The starting design is an antibody Fv that sits against the helices and neighbouring loops of CopZ, a copper chaperone from Bacillaceae. No binding has been measured; every structure and effect here comes from a prediction model.

Target: MELTLEVNGMSCEKCRESVKDALQTLEGVHGVEVLLESGKVHIAYDEAYVSKGLMKEAVRAQGYEAVG

Starting design: VH: QVQLLESGGKLVKPGGSLRLSCAASGFTFSDYYMIWIRQAPGKGLEWISYINRGGDLTIYADSLMGRFTISRDNAKNSLYLQMNSLRTEDTAVYYCARRGPPGLDSSGNYLFDVHWGQGTLVTVSS VL: DIVMTQSPLSLPVTPGEPASISCRSSQSLLTVDGLNQLEWYLQKPGQSPQLLIYLASNRASGVPDRFSGSGSGTDFTLKISRVEAEDAGVYYCMQDYSDHDTFGGGTKVEIK

Co-folded model of the target and the binder:
């Protein structure tokens, strides 16, 4: 399964790195690509292990807004 | 037990080079971001560099003027700081520190984790 | 870089009395989803710094509940409800909002 989130507030390089790592640590997430400067995040995942809601919560826990 | 041990600090002449090491034990080193911070004698703390888990993103304080290079070897549980063109104002105790990657624990609490080493003294003097 | 300004620079305190330390940032540390990326550290004499507070108000593991952090945006406060002798040292605030971390200048707490 693939999901693209629009993530607002990632204004720094470390910020984007933290979002990537927060998503990659979720069981069932097996690919994360942060599109530089656009704020879009591509996620490849197994829906048997992880939901869209949990992925959005992981982003919000870093202090950023997740839409999608 | 989490341990970070800096080494390599010594007296060097201005214009010289020095390589600091930070040996990690008691945790999975490759899971952590690493930073270097320094403290001149009698002065406050100054962050100087960051490296991500894989080592492909490095960030430096502007005050370094490109003279320092942070690196890591995850197979050796080691962090390094290569310092070139040293100046007297680089005299300081150099600390390494780990920062946990972001996340939540199973109870929904933030995984926030920072641990500092003991420091190694670099003295730049003629 | 974000400038962090601490006050006071020096704070003599009688044991058992409260202490309050201020930190002000040159720009807001509040993320779009409401997290204040501000930390407090204590450096005891002869030791490396240790984390006290993260995200402005959360106590780090093992930190006594006499330590509390508050504030948002640009103004932050660390309070010690009853100062003990082992609380002596230099307190630093630090922002982790931008790529370049910056520390406040420090507040030296001395036990009288």

Binder residues carry H: or L: for the heavy or light chain, target residues have no prefix, and numbering is sequential along each chain. CDR-H1 and CDR-H2 lie along the helix bearing Glu13, Lys14, Glu17 and Asp21, with CDR-L3 at its start. CDR-H3 reaches a second helix at Glu57 and Ala61, and CDR-L1 covers the loops at Gly9 and Gly63.

In the presence of H:Tyr110Ile and L:Asp33Tyr, predicted binding appears enhanced. H:Ile110, in CDR-H3, rests on Ala61 as the tyrosine did. L:Tyr33, in CDR-L1, keeps the contacts with Arg60, Gly63 and Tyr64 and the backbone hydrogen bond to Gly63. A ring may cover this patch better than a carboxylate, but neither mutation can be credited alone. The pair becomes the current lead.

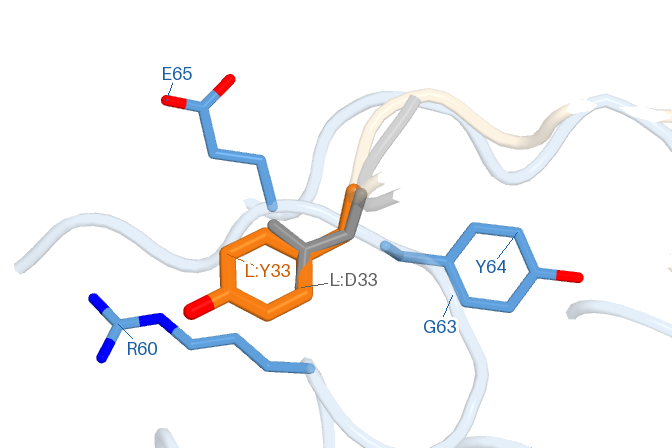
L:Asp33Tyr beside Arg60, Gly63, Tyr64 and Glu65, with the old side chain gray, the new one orange and target residues blue. The close-ups each come from a single predicted structure, whose polar contacts are dashed; the text counts only contacts that most of the models share.

Next come H:Asn52Phe and H:Ile110Val, and the result is a far looser predicted binder than the current lead. In CDR-H2, phenylalanine lies against Lys14 and Glu17 but cannot reproduce the asparagine's hydrogen bond to Glu17. The shorter H:Val110 loses steady contact with Ala61. Either loss could matter.

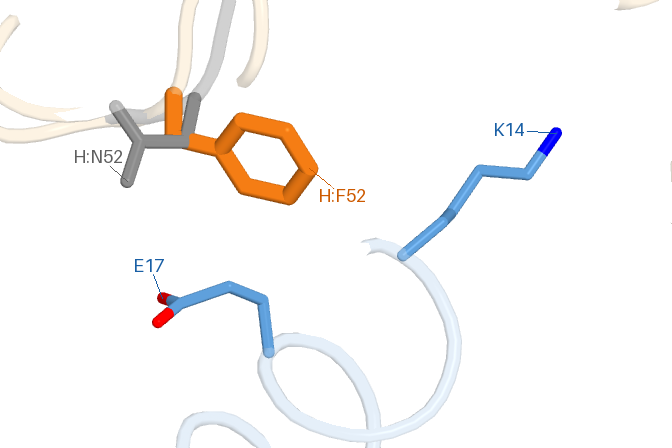
H:Asn52Phe with the target's Lys14 and Glu17.

With the current lead as the baseline, H:Asn52Ala and L:Tyr33Phe lower predicted affinity sharply. L:Phe33 keeps the tyrosine's contacts, while H:Ala52 touches Glu17 without hydrogen bonding to it. Both a large and a small replacement have now removed that bond, suggesting it matters, though each came with another mutation.

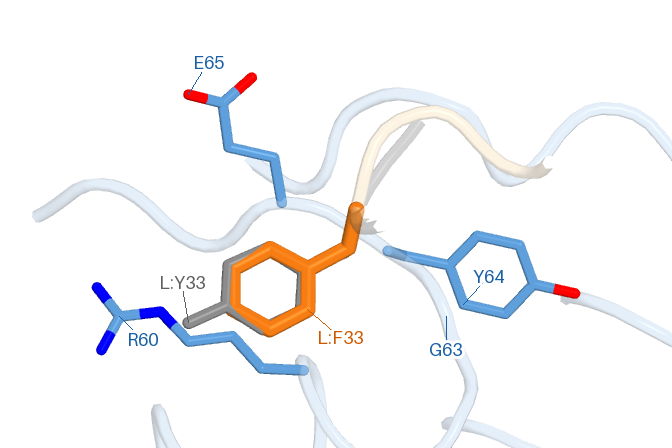
L:Tyr33Phe with the target's Arg60, Gly63, Tyr64 and Glu65.

Following H:Leu57Glu and L:Asp99Trp, the binder is expected to hold the target far less tightly. No reliable pose emerges, so any explanation rests on the old contacts. H:Leu57, in CDR-H2, lies against Glu13 and Glu17, which could repel a glutamate. L:Asp99, in CDR-L3, accepts hydrogen bonds from the backbone of Glu13 and Lys14, a job tryptophan's side chain cannot do.

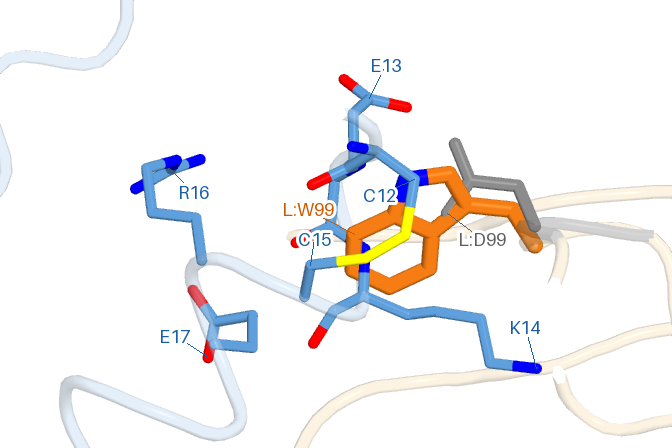
L:Asp99Trp laid onto the earlier design's pose, near the target's Cys12 through Glu17.

Predicted binding after L:Val32Thr is stronger. The CDR-L1 valine rests on Gly9; threonine keeps that contact, adds Asn8 and hydrogen bonds to the backbone of Asn8 and Glu65, while its own backbone bonds to Gly63. A hydroxyl on a side chain of similar size seems well suited to these exposed backbone groups. This mutant is now the current lead.

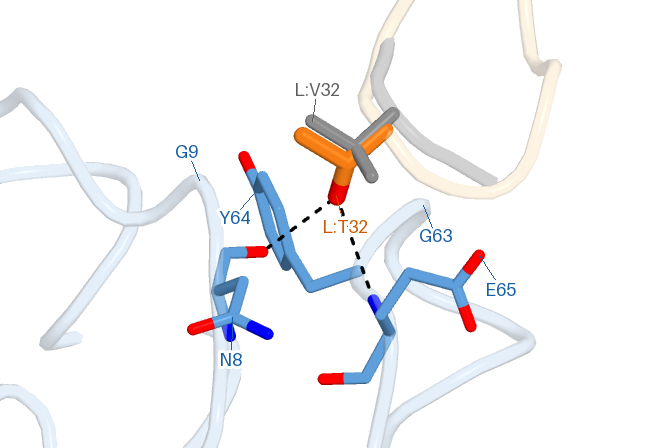
L:Val32Thr with the target's Asn8, Gly9, Gly63, Tyr64 and Glu65.

As a result of H:Arg99Gln and L:Tyr97Gln, predicted affinity is neither appreciably gained nor lost. Position H:99, in CDR-H3, has no lasting target contact with either residue, and L:97, in CDR-L3, only grazes Cys12 and Cys15 before and after. Such marginal roles fit the outcome, and the current lead stays.

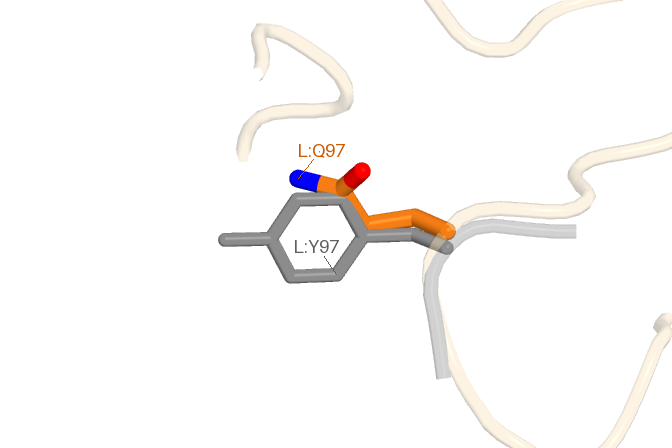
L:Tyr97Gln, with no target residue close enough to draw.

With H:Leu57Gln and L:Thr32Arg present, modelled binding appears diminished. Glutamine merely brushes Glu13 and Glu17, where leucine sat snugly. Arginine reaches Glu65 but forms no salt bridge, and it gives up threonine's hydrogen bonds to the Asn8 and Glu65 backbone. A complementary charge seems not to offset these losses.

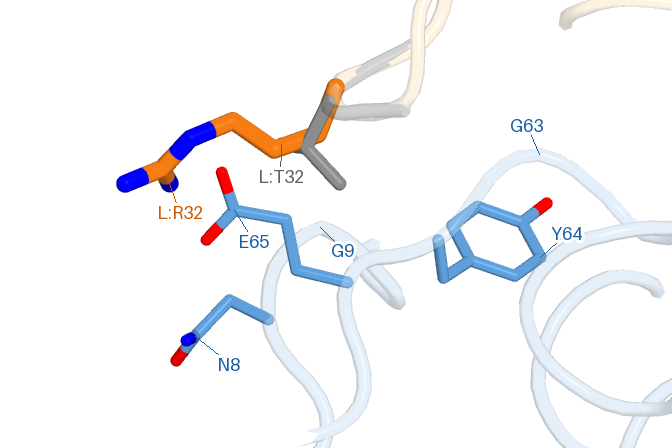
L:Thr32Arg with the target's Asn8, Gly9, Gly63, Tyr64 and Glu65.

The mutant combining H:Pro102Leu and L:Asp99Leu is a far looser predicted binder than the current lead. The model cannot place it with confidence. The CDR-H3 proline lies against Asp21 and Ala22 and may also stiffen its loop. Leucine at L:99 removes a negative charge near Glu13, but also the carboxylate that bonds to the target's backbone.

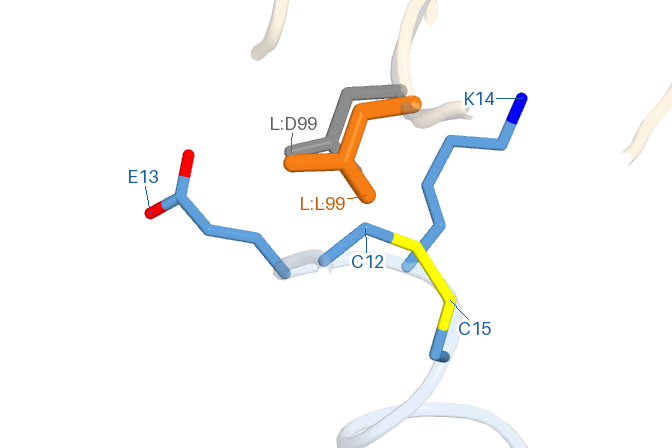
L:Asp99Leu laid onto the earlier design's pose, near the target's Cys12 through Cys15.

Relative to the current lead, L:Thr32Ile and L:Tyr33Ile lower predicted affinity. The isoleucines still cover Asn8, Gly9, Arg60 and Gly63 through Glu65 between them, but both positions lose all their hydrogen bonds to the target. Hydrophobic contact alone appears insufficient here.

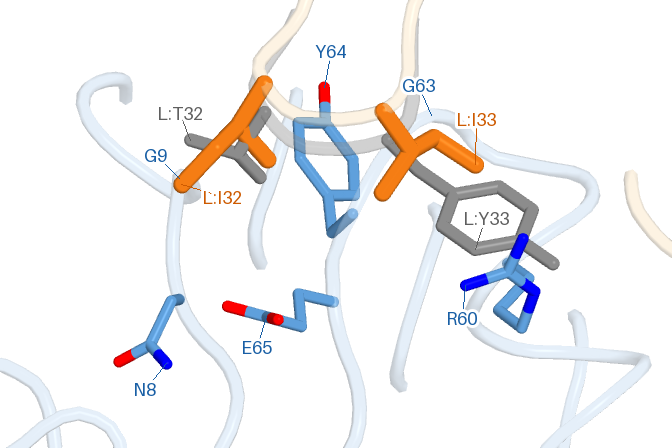
L:Thr32Ile and L:Tyr33Ile with the target's Asn8, Gly9, Arg60, Gly63, Tyr64 and Glu65.

Following H:Tyr33Trp, the binder is expected to bind less tightly. The CDR-H1 tryptophan keeps a hydrogen bond to Asp21, but its packing moves from Glu17 and Asp21 to Lys14 and Glu17. Although H:Arg53 gains hydrogen bonds, H:Pro102 leaves Asp21 and Ala22, and H:Leu104 leaves Ala61. The larger ring may be unsettling CDR-H3.

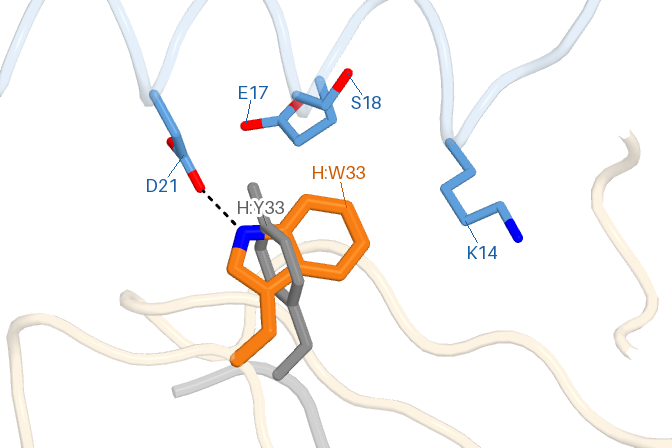
H:Tyr33Trp with the target's Lys14, Glu17, Ser18 and Asp21.

Modelled binding after H:Gly103Ser and L:Tyr97Gln is stronger. H:Gly103 only skims Gln62, the serine has no steady contact, and L:Gln97 remains marginal, so the effect is probably indirect. H:Pro102 trades Asp21 and Ala22 for a backbone hydrogen bond to Gln62, H:Pro101 settles on Ser18, and H:Arg53 bonds to Thr25. Serine may reshape CDR-H3, though it is never tested alone. Both mutations join the current lead.

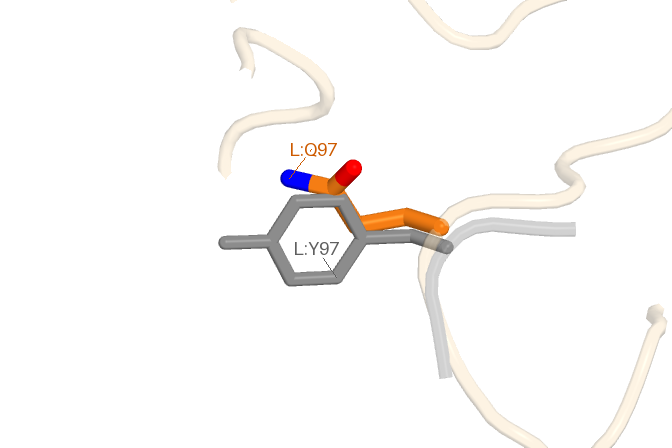
L:Tyr97Gln, shown with no target residue within drawing range.

As a result of H:Leu104Phe and L:Thr32Leu, much predicted affinity is lost. In CDR-H3, phenylalanine keeps Ala61 but loses the leucine's contact with Glu57. L:Leu32 touches Asn8 and Gly9 without any hydrogen bonds. Like arginine and isoleucine there, it lacks the small, hydroxyl-bearing side chain this spot seems to prefer.

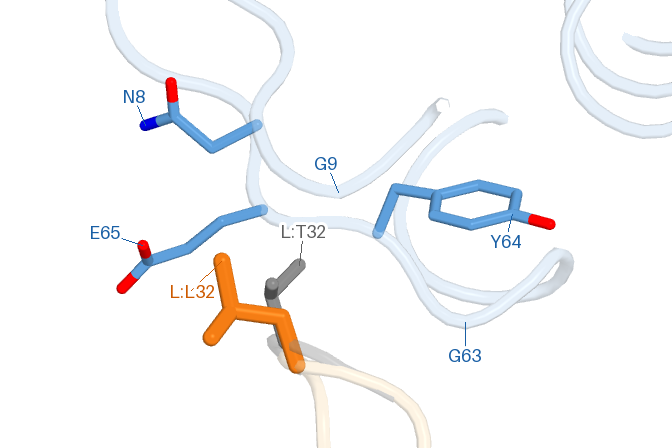
L:Thr32Leu with the target's Asn8, Gly9, Gly63, Tyr64 and Glu65.

In the presence of H:Arg53Asp and L:Asp99Tyr, predicted binding appears greatly diminished. There is no dependable pose to inspect. The CDR-H2 arginine forms a salt bridge with Asp21 and a hydrogen bond with Thr25, so aspartate would presumably turn attraction into repulsion. Tyrosine at L:99 again removes the compact acceptor beside Glu13 and Lys14.

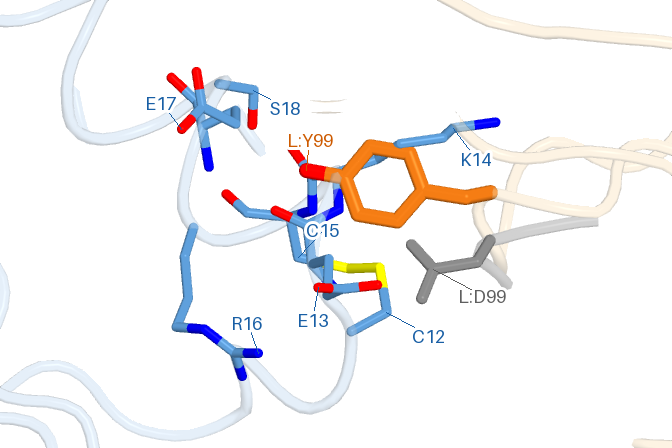
L:Asp99Tyr laid onto the earlier design's pose, near the target's Cys12 through Ser18.

With H:Leu57Ile and L:Thr31Val under evaluation, the result is a looser predicted binder than the current lead. Isoleucine keeps Glu17 but loses Glu13, suggesting that shape matters as well as hydrophobicity. In CDR-L1, valine adds contact with Tyr64 but forfeits threonine's hydrogen bond to the Gly63 backbone.

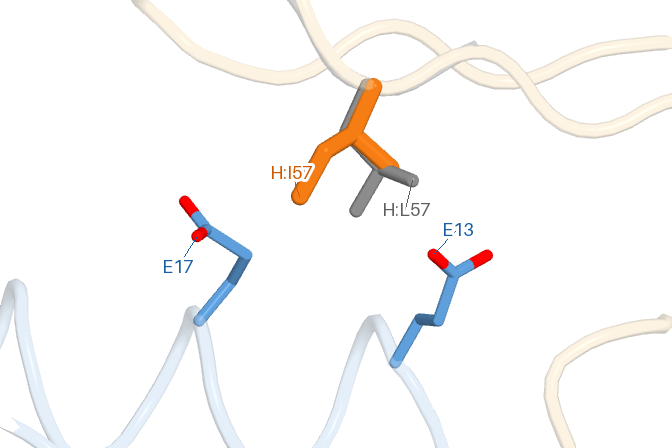
H:Leu57Ile with the target's Glu13 and Glu17.

Against the current lead, H:Pro102Ile lowers predicted affinity. The backbone hydrogen bond to Gln62 survives, but the packing against it does not. H:Leu104 shifts toward Leu54 and Ala58, and both it and H:Ile110 leave Ala61. Proline's ring may be what holds this loop in position.

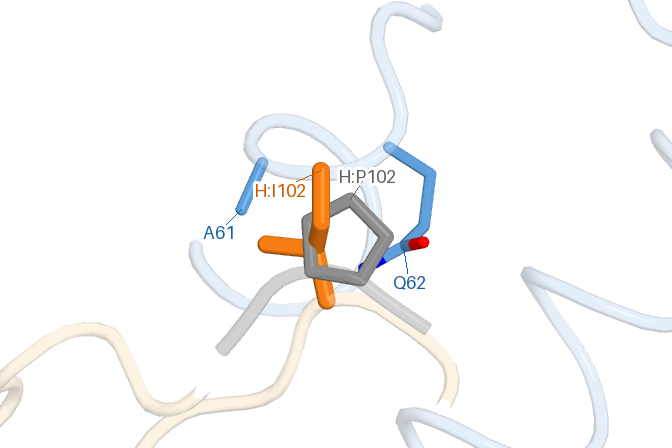
H:Pro102Ile with the target's Ala61 and Gln62.

The best design overall carries H:Gly103Ser, H:Tyr110Ile, L:Val32Thr, L:Asp33Tyr and L:Tyr97Gln. It is predicted to bind far better than the start, with a confidently modelled interface.

Final design: VH: QVQLLESGGKLVKPGGSLRLSCAASGFTFSDYYMIWIRQAPGKGLEWISYINRGGDLTIYADSLMGRFTISRDNAKNSLYLQMNSLRTEDTAVYYCARRGPPSLDSSGNILFDVHWGQGTLVTVSS VL: DIVMTQSPLSLPVTPGEPASISCRSSQSLLTTYGLNQLEWYLQKPGQSPQLLIYLASNRASGVPDRFSGSGSGTDFTLKISRVEAEDAGVYYCMQDQSDHDTFGGGTKVEIK

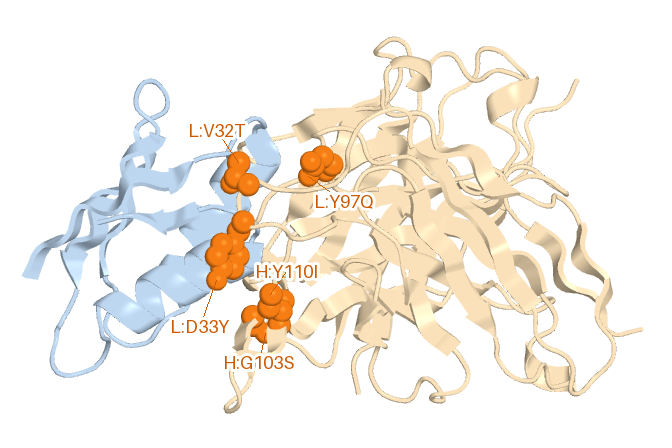
The final complex, with the target pale blue, the binder pale orange and side chains that differ from the start as orange spheres.

Along the first helix of CopZ, the predictions favor polar partners: H:Asn52 for Glu17, H:Tyr33 and H:Arg53 for Asp21, and L:Asp99 for the backbone of Glu13 and Lys14. H:Leu57 supplies packing, while L:Asp96 and L:Asp101, never varied, form salt bridges with Lys14. Around Ala61 and Gln62, they favor aliphatic side chains at H:104 and H:110, with proline at H:102. Near Asn8 and Gly63, they favor threonines at L:31 and L:32 that bond to the target's backbone, alongside tyrosine at L:33.

The predictions argue against replacing these hydrogen bonding groups with hydrophobic ones, adding acids opposite the acidic helix, or enlarging H:Tyr33. Since most mutations came in pairs, the clearest individual preferences are for L:Thr32, H:Tyr33 and H:Pro102.